# Side-chain changes in a nanobody designed against ribonuclease VapC

The target was ribonuclease VapC from Candidatus Pacearchaeota, possibly a single domain of the full protein. The binder was a 117-residue nanobody (VHH), numbered sequentially along the chain, as was the target.

Target sequence: MRAMIYIDANIFIYSVLDKGDKGKMCKKILTDVALQRLEGCTSPLTWDEVVYTLKKHAPIDEVISQSKEFLKFPNLNFLSTNEQVLNEANELWIKHGLKPRDAIHAATAILNNCKEIISDDSDFDKIRELKRIKIK

Starting nanobody sequence: QVQLQESGGGLVQPGGSLRLSCAASGSTSDISAVGWYRQAPGKQREPVAISVSFLGAQYAEPVKGRFTISRDNAQNKVYLQMNSLKPEDTAVYYCWLVQGPKRLQSWGQGTQVTVSS

Predicted complex (target, then binder):
Amino acid sequence: MRAMIYIDANIFIYSVLDKGDKGKMCKKILTDVALQRLEGCTSPLTWDEVVYTLKKHAPIDEVISQSKEFLKFPNLNFLSTNEQVLNEANELWIKHGLKPRDAIHAATAILNNCKEIISDDSDFDKIRELKRIKIK
Amino acid sequence: QVQLQESGGGLVQPGGSLRLSCAASGSTSDISAVGWYRQAPGKQREPVAISVSFLGAQYAEPVKGRFTISRDNAQNKVYLQMNSLKPEDTAVYYCWLVQGPKRLQSWGQGTQVTVSS
Repeated sequence: MRAMIYIDANIFIYSVLDKGDKGKMCKKILTDVALQRLEGCTSPLTWDEVVYTLKKHAPIDEVISQSKEFLKFPNLNFLSTNEQVLNEANELWIKHGLKPRDAIHAATAILNNCKEIISDDSDFDKIRELKRIKIK
Repeated sequence: QVQLQESGGGLVQPGGSLRLSCAASGSTSDISAVGWYRQAPGKQREPVAISVSFLGAQYAEPVKGRFTISRDNAQNKVYLQMNSLKPEDTAVYYCWLVQGPKRLQSWGQGTQVTVSS
């Protein structure tokens, strides 16, 4: 049984918007999720971040198409965000000074027994319960 | 359930081209990934070209720039255009798809591609 790895929103965003090595690496990570080489998970907040960012860089009809395709992404586990997650996120925000969005990602991962998070955001390095896997 | 039928395989000389076709029938709703795997004699089945929801087309390094995946949604067909074929491309090629966010995969029976002088 492979442990789930939490996929931060920036992996999805870079796979679309970054044309260099970072984008290529993010596409490889997401391909490995689609092919079940990685057991990937994320949360509803990731949809919000992906759609919000893509709206800044593309016409609305392209963003609408991309949002539907994001929700269809194969073999990606969407974890629930509930009151328990928010209570944990609030404690992480207070303890570590994380951005509220990052605190929600971290809390979601921790409460669902994800030990690792793939992210370009070094703020996750503050959290002992998660090991950040760098893009590079 | 989905049934997949490949066609277009055969014998071709090095440097030649082939176009593989995969027809999907049955319950074809909510397809989130489609593509092609191949299996050479004595080797494990490996992905060659896939079209993944959100990501688009992804290619294995040995075929990048030579192979192109495409879809005809009106006909429920997936194609693999294979150019500049090499002997190492010799394999059985399998059509593959995934339905929904769940992990429901379907496979074709395979079509032989042989690249030889």

The site comprised helical target residues, including Phe12, Val16, Lys27 to Leu35 and Gln66 to Lys72, together with loop residues such as Phe73, Pro74 and Asn75. All structures and outcomes here were computed rather than measured, so every statement about binding is a prediction.

In the starting model, the binder's CDR2 residues Val52 to Leu55 lay around target Phe73, and CDR1 met target Lys72 and Pro74. CDR3 reached target Leu35, Glu39, Pro74 and Asn75. Each step made one change to the running best, initially the starting design.

## Step 1: F54L

In silico, F54L was expected to lower affinity for the target greatly. Binder Phe54, in CDR2, had nestled among target Phe12, Val16, Val50, Glu69, Phe70 and Phe73, with its backbone hydrogen-bonded to Glu69. The leucine variant could not be placed on the target reliably, so its contacts were unknown. Leucine is hydrophobic but smaller and not flat, and probably could not replace a ring in this aromatic-rich pocket. Phe54 was retained.

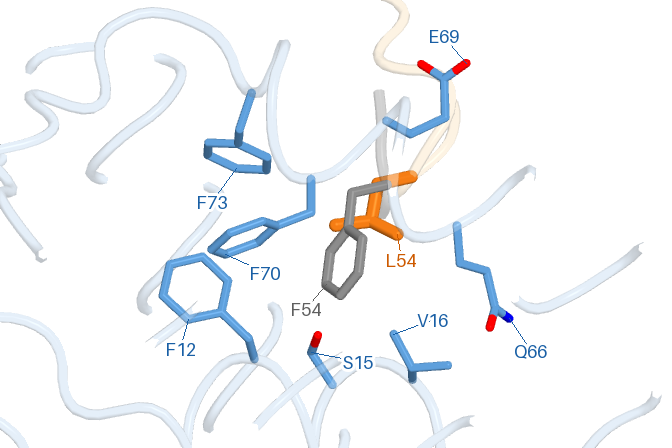
F54L near target Phe12, Val16, Glu69, Phe70 and Phe73, with the old side chain gray, the new one orange and target residues blue. Throughout, dashed lines are the polar contacts of just the one model drawn; the description keeps to bonds found in a majority of the models.

## Step 2: L55N

L55N fell far short of the running best in predicted binding. Binder Leu55, in CDR2, had rested against target Leu30 and Phe73. Asparagine kept Leu30, reached Lys27, and hydrogen-bonded to Thr31 and the Lys27 backbone, but lost Phe73. Elsewhere, binder Ser32 gained a hydrogen bond to the target Lys72 backbone and binder Gln58 met target Thr31, while binder Trp96 left target Leu35. The added hydrogen bonds apparently did not repay the lost hydrophobic contact, and Leu55 stayed.

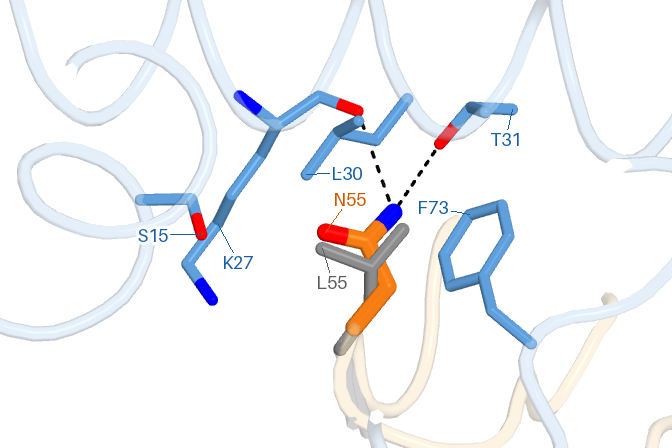
L55N beside target Lys27, Leu30, Thr31 and Phe73.

## Step 3: D30E

The D30E variant brought neither gain nor loss in modelled binding. Binder Asp30, in CDR1, had no persistent contact with the target, and neither did glutamate. Lengthening the acidic side chain thus added no interaction, and the change was not carried forward.

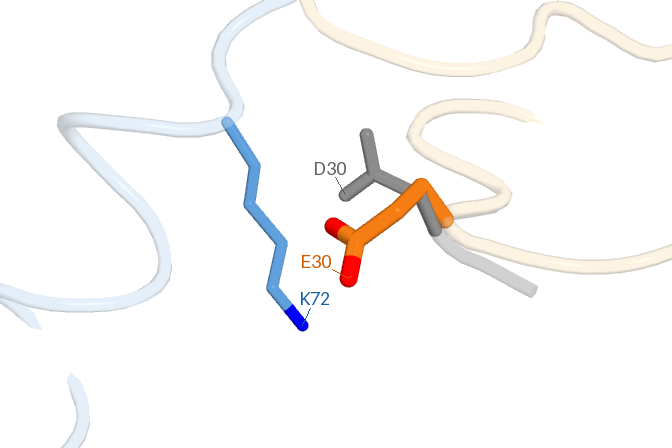
D30E shown with target Lys72.

## Step 4: Q58M

In a word, the prediction for Q58M was worse. Binder Gln58, in CDR2, had only grazed target Lys27 and Thr31, whereas methionine settled against Thr31. Glutamine's amide may suit this polar edge better than a nonpolar chain, although the contacts did not explain the loss. Gln58 was kept.

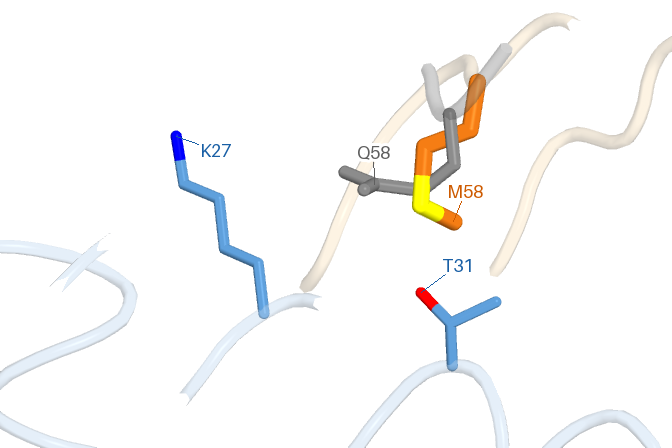
Q58M beside target Lys27 and Thr31.

## Step 5: V52E

Bearing V52E, the binder was predicted to bind less strongly. Its Val52, in CDR2, had fitted against target Ala34, Phe73 and Pro74. Glutamate lost Ala34, and the nanobody shifted. Binder Asp30 gained a salt bridge to target Lys72, and binder Tyr37 hydrogen-bonded to target Gln36 and Asn75. However, binder Ser32 left target Pro74, and binder Ser53 lost both its hydrogen bond to the target Glu69 backbone and its contact with Lys72. A charge on this nonpolar patch was probably unfavorable, and Val52 remained.

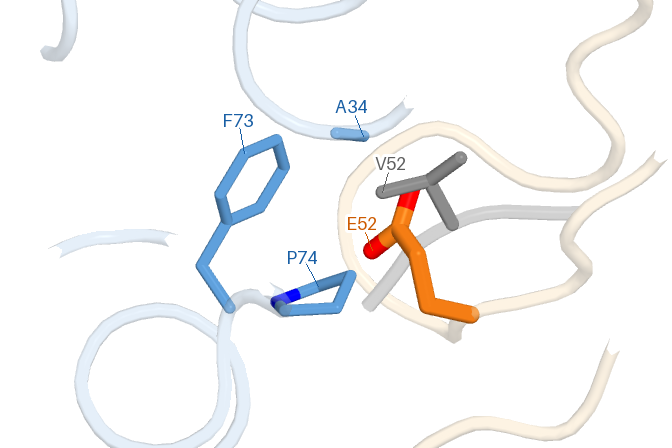
V52E beside target Ala34, Phe73 and Pro74.

## Step 6: G100Y

In silico, G100Y was expected to raise affinity for the target. Binder Gly100, in CDR3, had no side chain and only brushed target Lys72. Tyrosine lay against both Leu71 and Lys72. Binder Asp30 also formed a salt bridge with target Lys72, and binder Leu55 reached target Lys27. An aromatic ring can cover leucine and the aliphatic stem of lysine, which plausibly extended the interface. This variant became the running best.

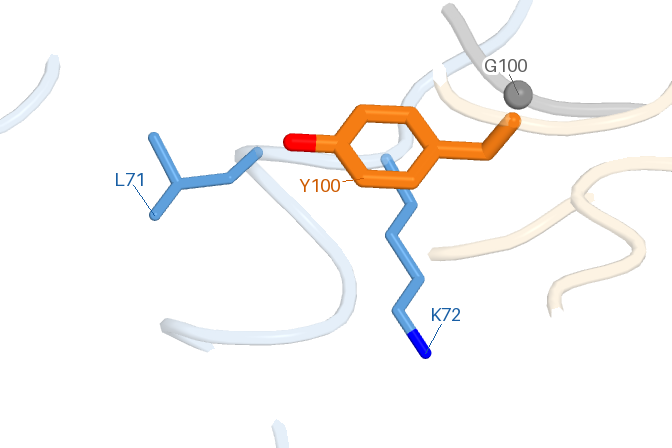
G100Y beside target Leu71 and Lys72.

## Step 7: Q58H

Q58H underperformed the new running best in the predictions. Where binder Gln58 had skimmed target Lys27 and Thr31, histidine made firmer contact with Thr31, while the binder's framework Tyr37 lost contact with target Leu35. As with methionine, closer contact with Thr31 brought no benefit, and the cause of the decline was unclear. Gln58 again stayed.

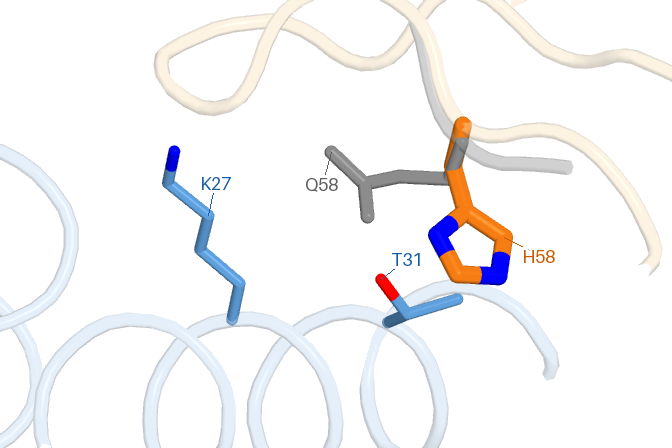
Q58H beside target Lys27 and Thr31.

## Step 8: V52G

The V52G variant was dropped, with much weaker predicted binding. Glycine kept none of binder Val52's contacts with target Ala34, Phe73 and Pro74, and the nanobody moved. The salt bridge from binder Asp30 to target Lys72 broke, and binder Ser32 and Tyr37 left target Pro74 and Leu35, respectively. Together with V52E, this suggested that a compact hydrophobic side chain here helped to seat the whole binder.

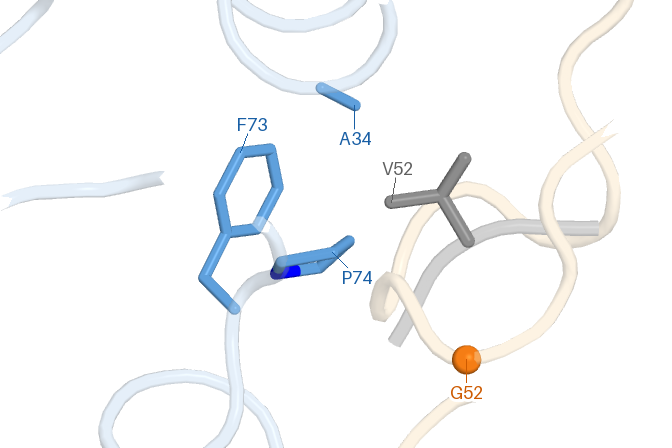
V52G shown with target Ala34, Phe73 and Pro74.

## Step 9: R103N

The computed verdict on R103N was, in a word, better. Binder Arg103, in CDR3, had formed a salt bridge with target Glu39 in the starting model, but in the running best it made only glancing contact with Leu71, Phe73, Asn75 and Leu76. Asparagine sat against Asn75 and hydrogen-bonded to its backbone, although binder Tyr37 lost target Leu35. A short amide seemed to fit this target loop better than a long, flexible, charged chain. The running best now carried G100Y/R103N.

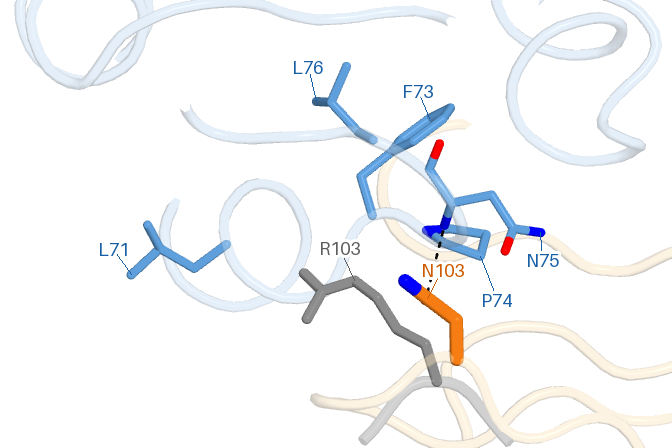
R103N beside target Leu71, Phe73, Pro74, Asn75 and Leu76.

## Step 10: S53H

With S53H, the binder was predicted to bind about as strongly as before. Its Ser53, in CDR2, had touched target Glu69 and Lys72 and hydrogen-bonded to the Glu69 backbone. Histidine touched the same residues without the hydrogen bond, and binder Ser32 left target Lys72. The ring's larger surface may have offset these losses. The running best kept Ser53.

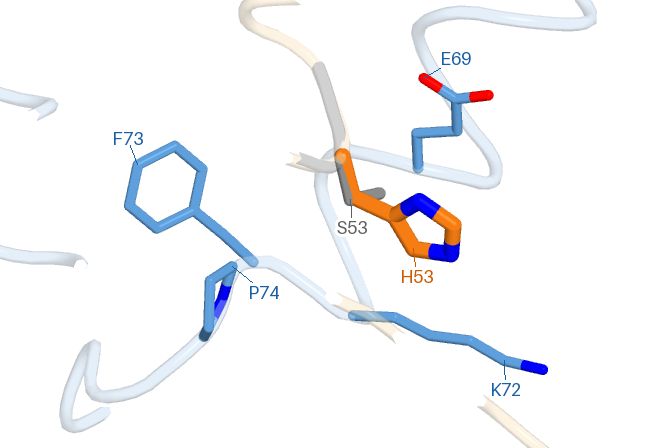
S53H beside target Glu69, Lys72, Phe73 and Pro74.

## Step 11: F54Q

In silico, F54Q was expected to lower affinity sharply. Binder Phe54 had filled its pocket, where it now also touched target Gln66, but glutamine only skirted the lining. Binder Val52 lost target Ala34, and binder Ser53 lost target Lys72 and its hydrogen bond to the Glu69 backbone. Binder Leu55 and Gln58 met target Thr31 instead. A flexible polar amide was presumably a poor match for the hydrophobic pocket, and the change was discarded.

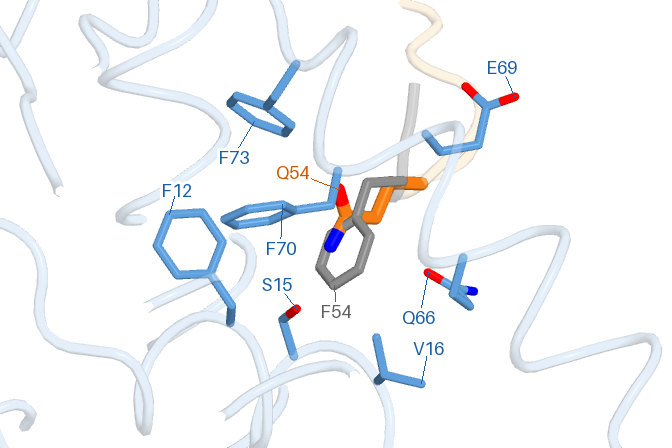
F54Q near target Phe12, Val16, Gln66, Glu69, Phe70 and Phe73.

## Step 12: D30Y

D30Y roughly matched the running best in predicted binding. Tyrosine exchanged binder Asp30's salt bridge to target Lys72 for simple contact with that lysine. The binder's framework Pro47 reached target Arg37, while binder Ser32 and Ser53 left target Lys72, and Ser53 also lay less closely against Glu69. The salt bridge therefore appeared replaceable, but without a gain Asp30 stayed.

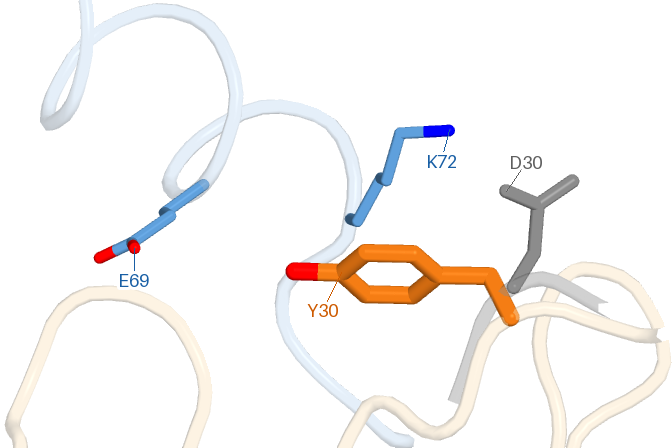
D30Y shown with target Glu69 and Lys72.

## Step 13: N103T

The N103T variant was set aside, with weaker modelled binding. Like binder Asn103, threonine touched target Asn75, but it made no hydrogen bond to that residue's backbone. Binder Tyr37 regained target Leu35, evidently without compensating. Since both arginine and threonine lacked the hydrogen bond and fared worse, that bond probably explained asparagine's advantage.

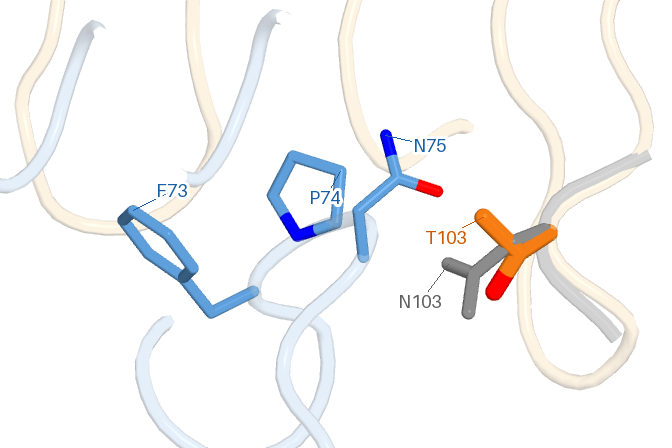
N103T beside target Phe73, Pro74 and Asn75.

## Step 14: F54T

In brief, the prediction for F54T was far worse. Of the target residues surrounding binder Phe54, threonine kept only Glu69. Binder Ser53 exchanged its hydrogen bond to the target Glu69 backbone for one to the side chain and left Lys72. Binder Val52 lost target Ala34, while binder Gln58 gained target Thr31. Threonine was probably too short and polar to fill the pocket, and Phe54 remained.

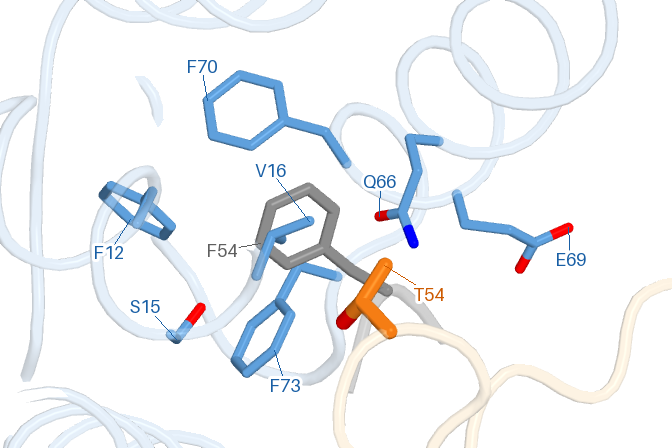
F54T near target Phe12, Val16, Glu69, Phe70 and Phe73.

## Step 15: F54V

Bearing F54V, the binder was predicted to bind far less strongly. Valine touched target Glu69 and Phe73 but, unlike binder Phe54, did not reach Phe12, Val16, Val50, Gln66 or Phe70. Binder Val52 and Ser53 lost the same contacts as with F54Q, and binder Leu55 gained target Thr31. As with leucine, hydrophobicity alone seemed insufficient without the ring's size and shape. The change was not kept.

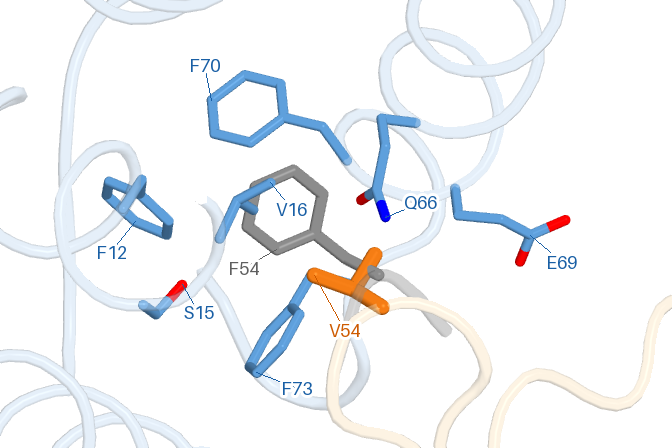
F54V near target Phe12, Val16, Glu69, Phe70 and Phe73.

## The final design: G100Y/R103N

The best design overall carried G100Y/R103N, both in CDR3. Its predicted binding was far better than that of the starting design, and its interface was modelled with confidence.

Final nanobody sequence: QVQLQESGGGLVQPGGSLRLSCAASGSTSDISAVGWYRQAPGKQREPVAISVSFLGAQYAEPVKGRFTISRDNAQNKVYLQMNSLKPEDTAVYYCWLVQYPKNLQSWGQGTQVTVSS

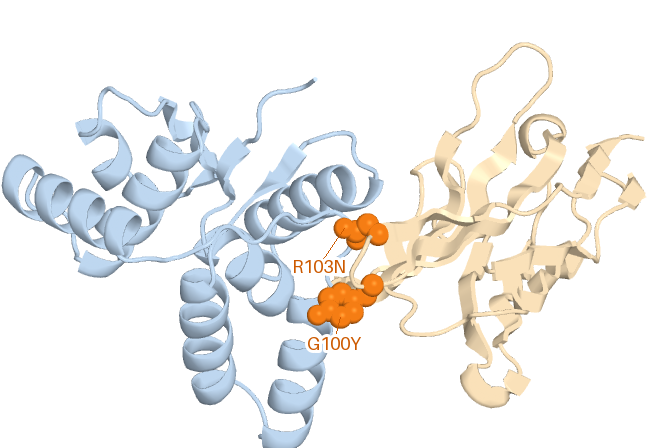
The final complex, with the target pale blue, the binder pale orange and the side chains changed by G100Y/R103N as orange spheres.

## What the target wants from a binder

The predictions favored a hydrophobic CDR2 core. Binder Phe54 filled the pocket lined by target Phe12, Val16, Val50, Phe70 and Phe73, and every smaller or polar replacement tested was far worse; other aromatics were not tried. Compact, nonpolar Val52 suited target Ala34, Phe73 and Pro74, and Leu55 suited target Leu30 and Phe73. In CDR3, the models favored an aromatic ring at position 100, against target Leu71 and Lys72, and asparagine at 103, hydrogen-bonded to the target Asn75 backbone.

Binder positions 30 and 53 tolerated the changes tried, whereas position 58 did better with glutamine than with methionine or histidine. Binder Pro47, Ile50 and Trp96 covered target Leu35 but were never varied. Above all, the predictions argued against shrinking the CDR2 core or making it polar or charged, even when doing so added hydrogen bonds or a salt bridge.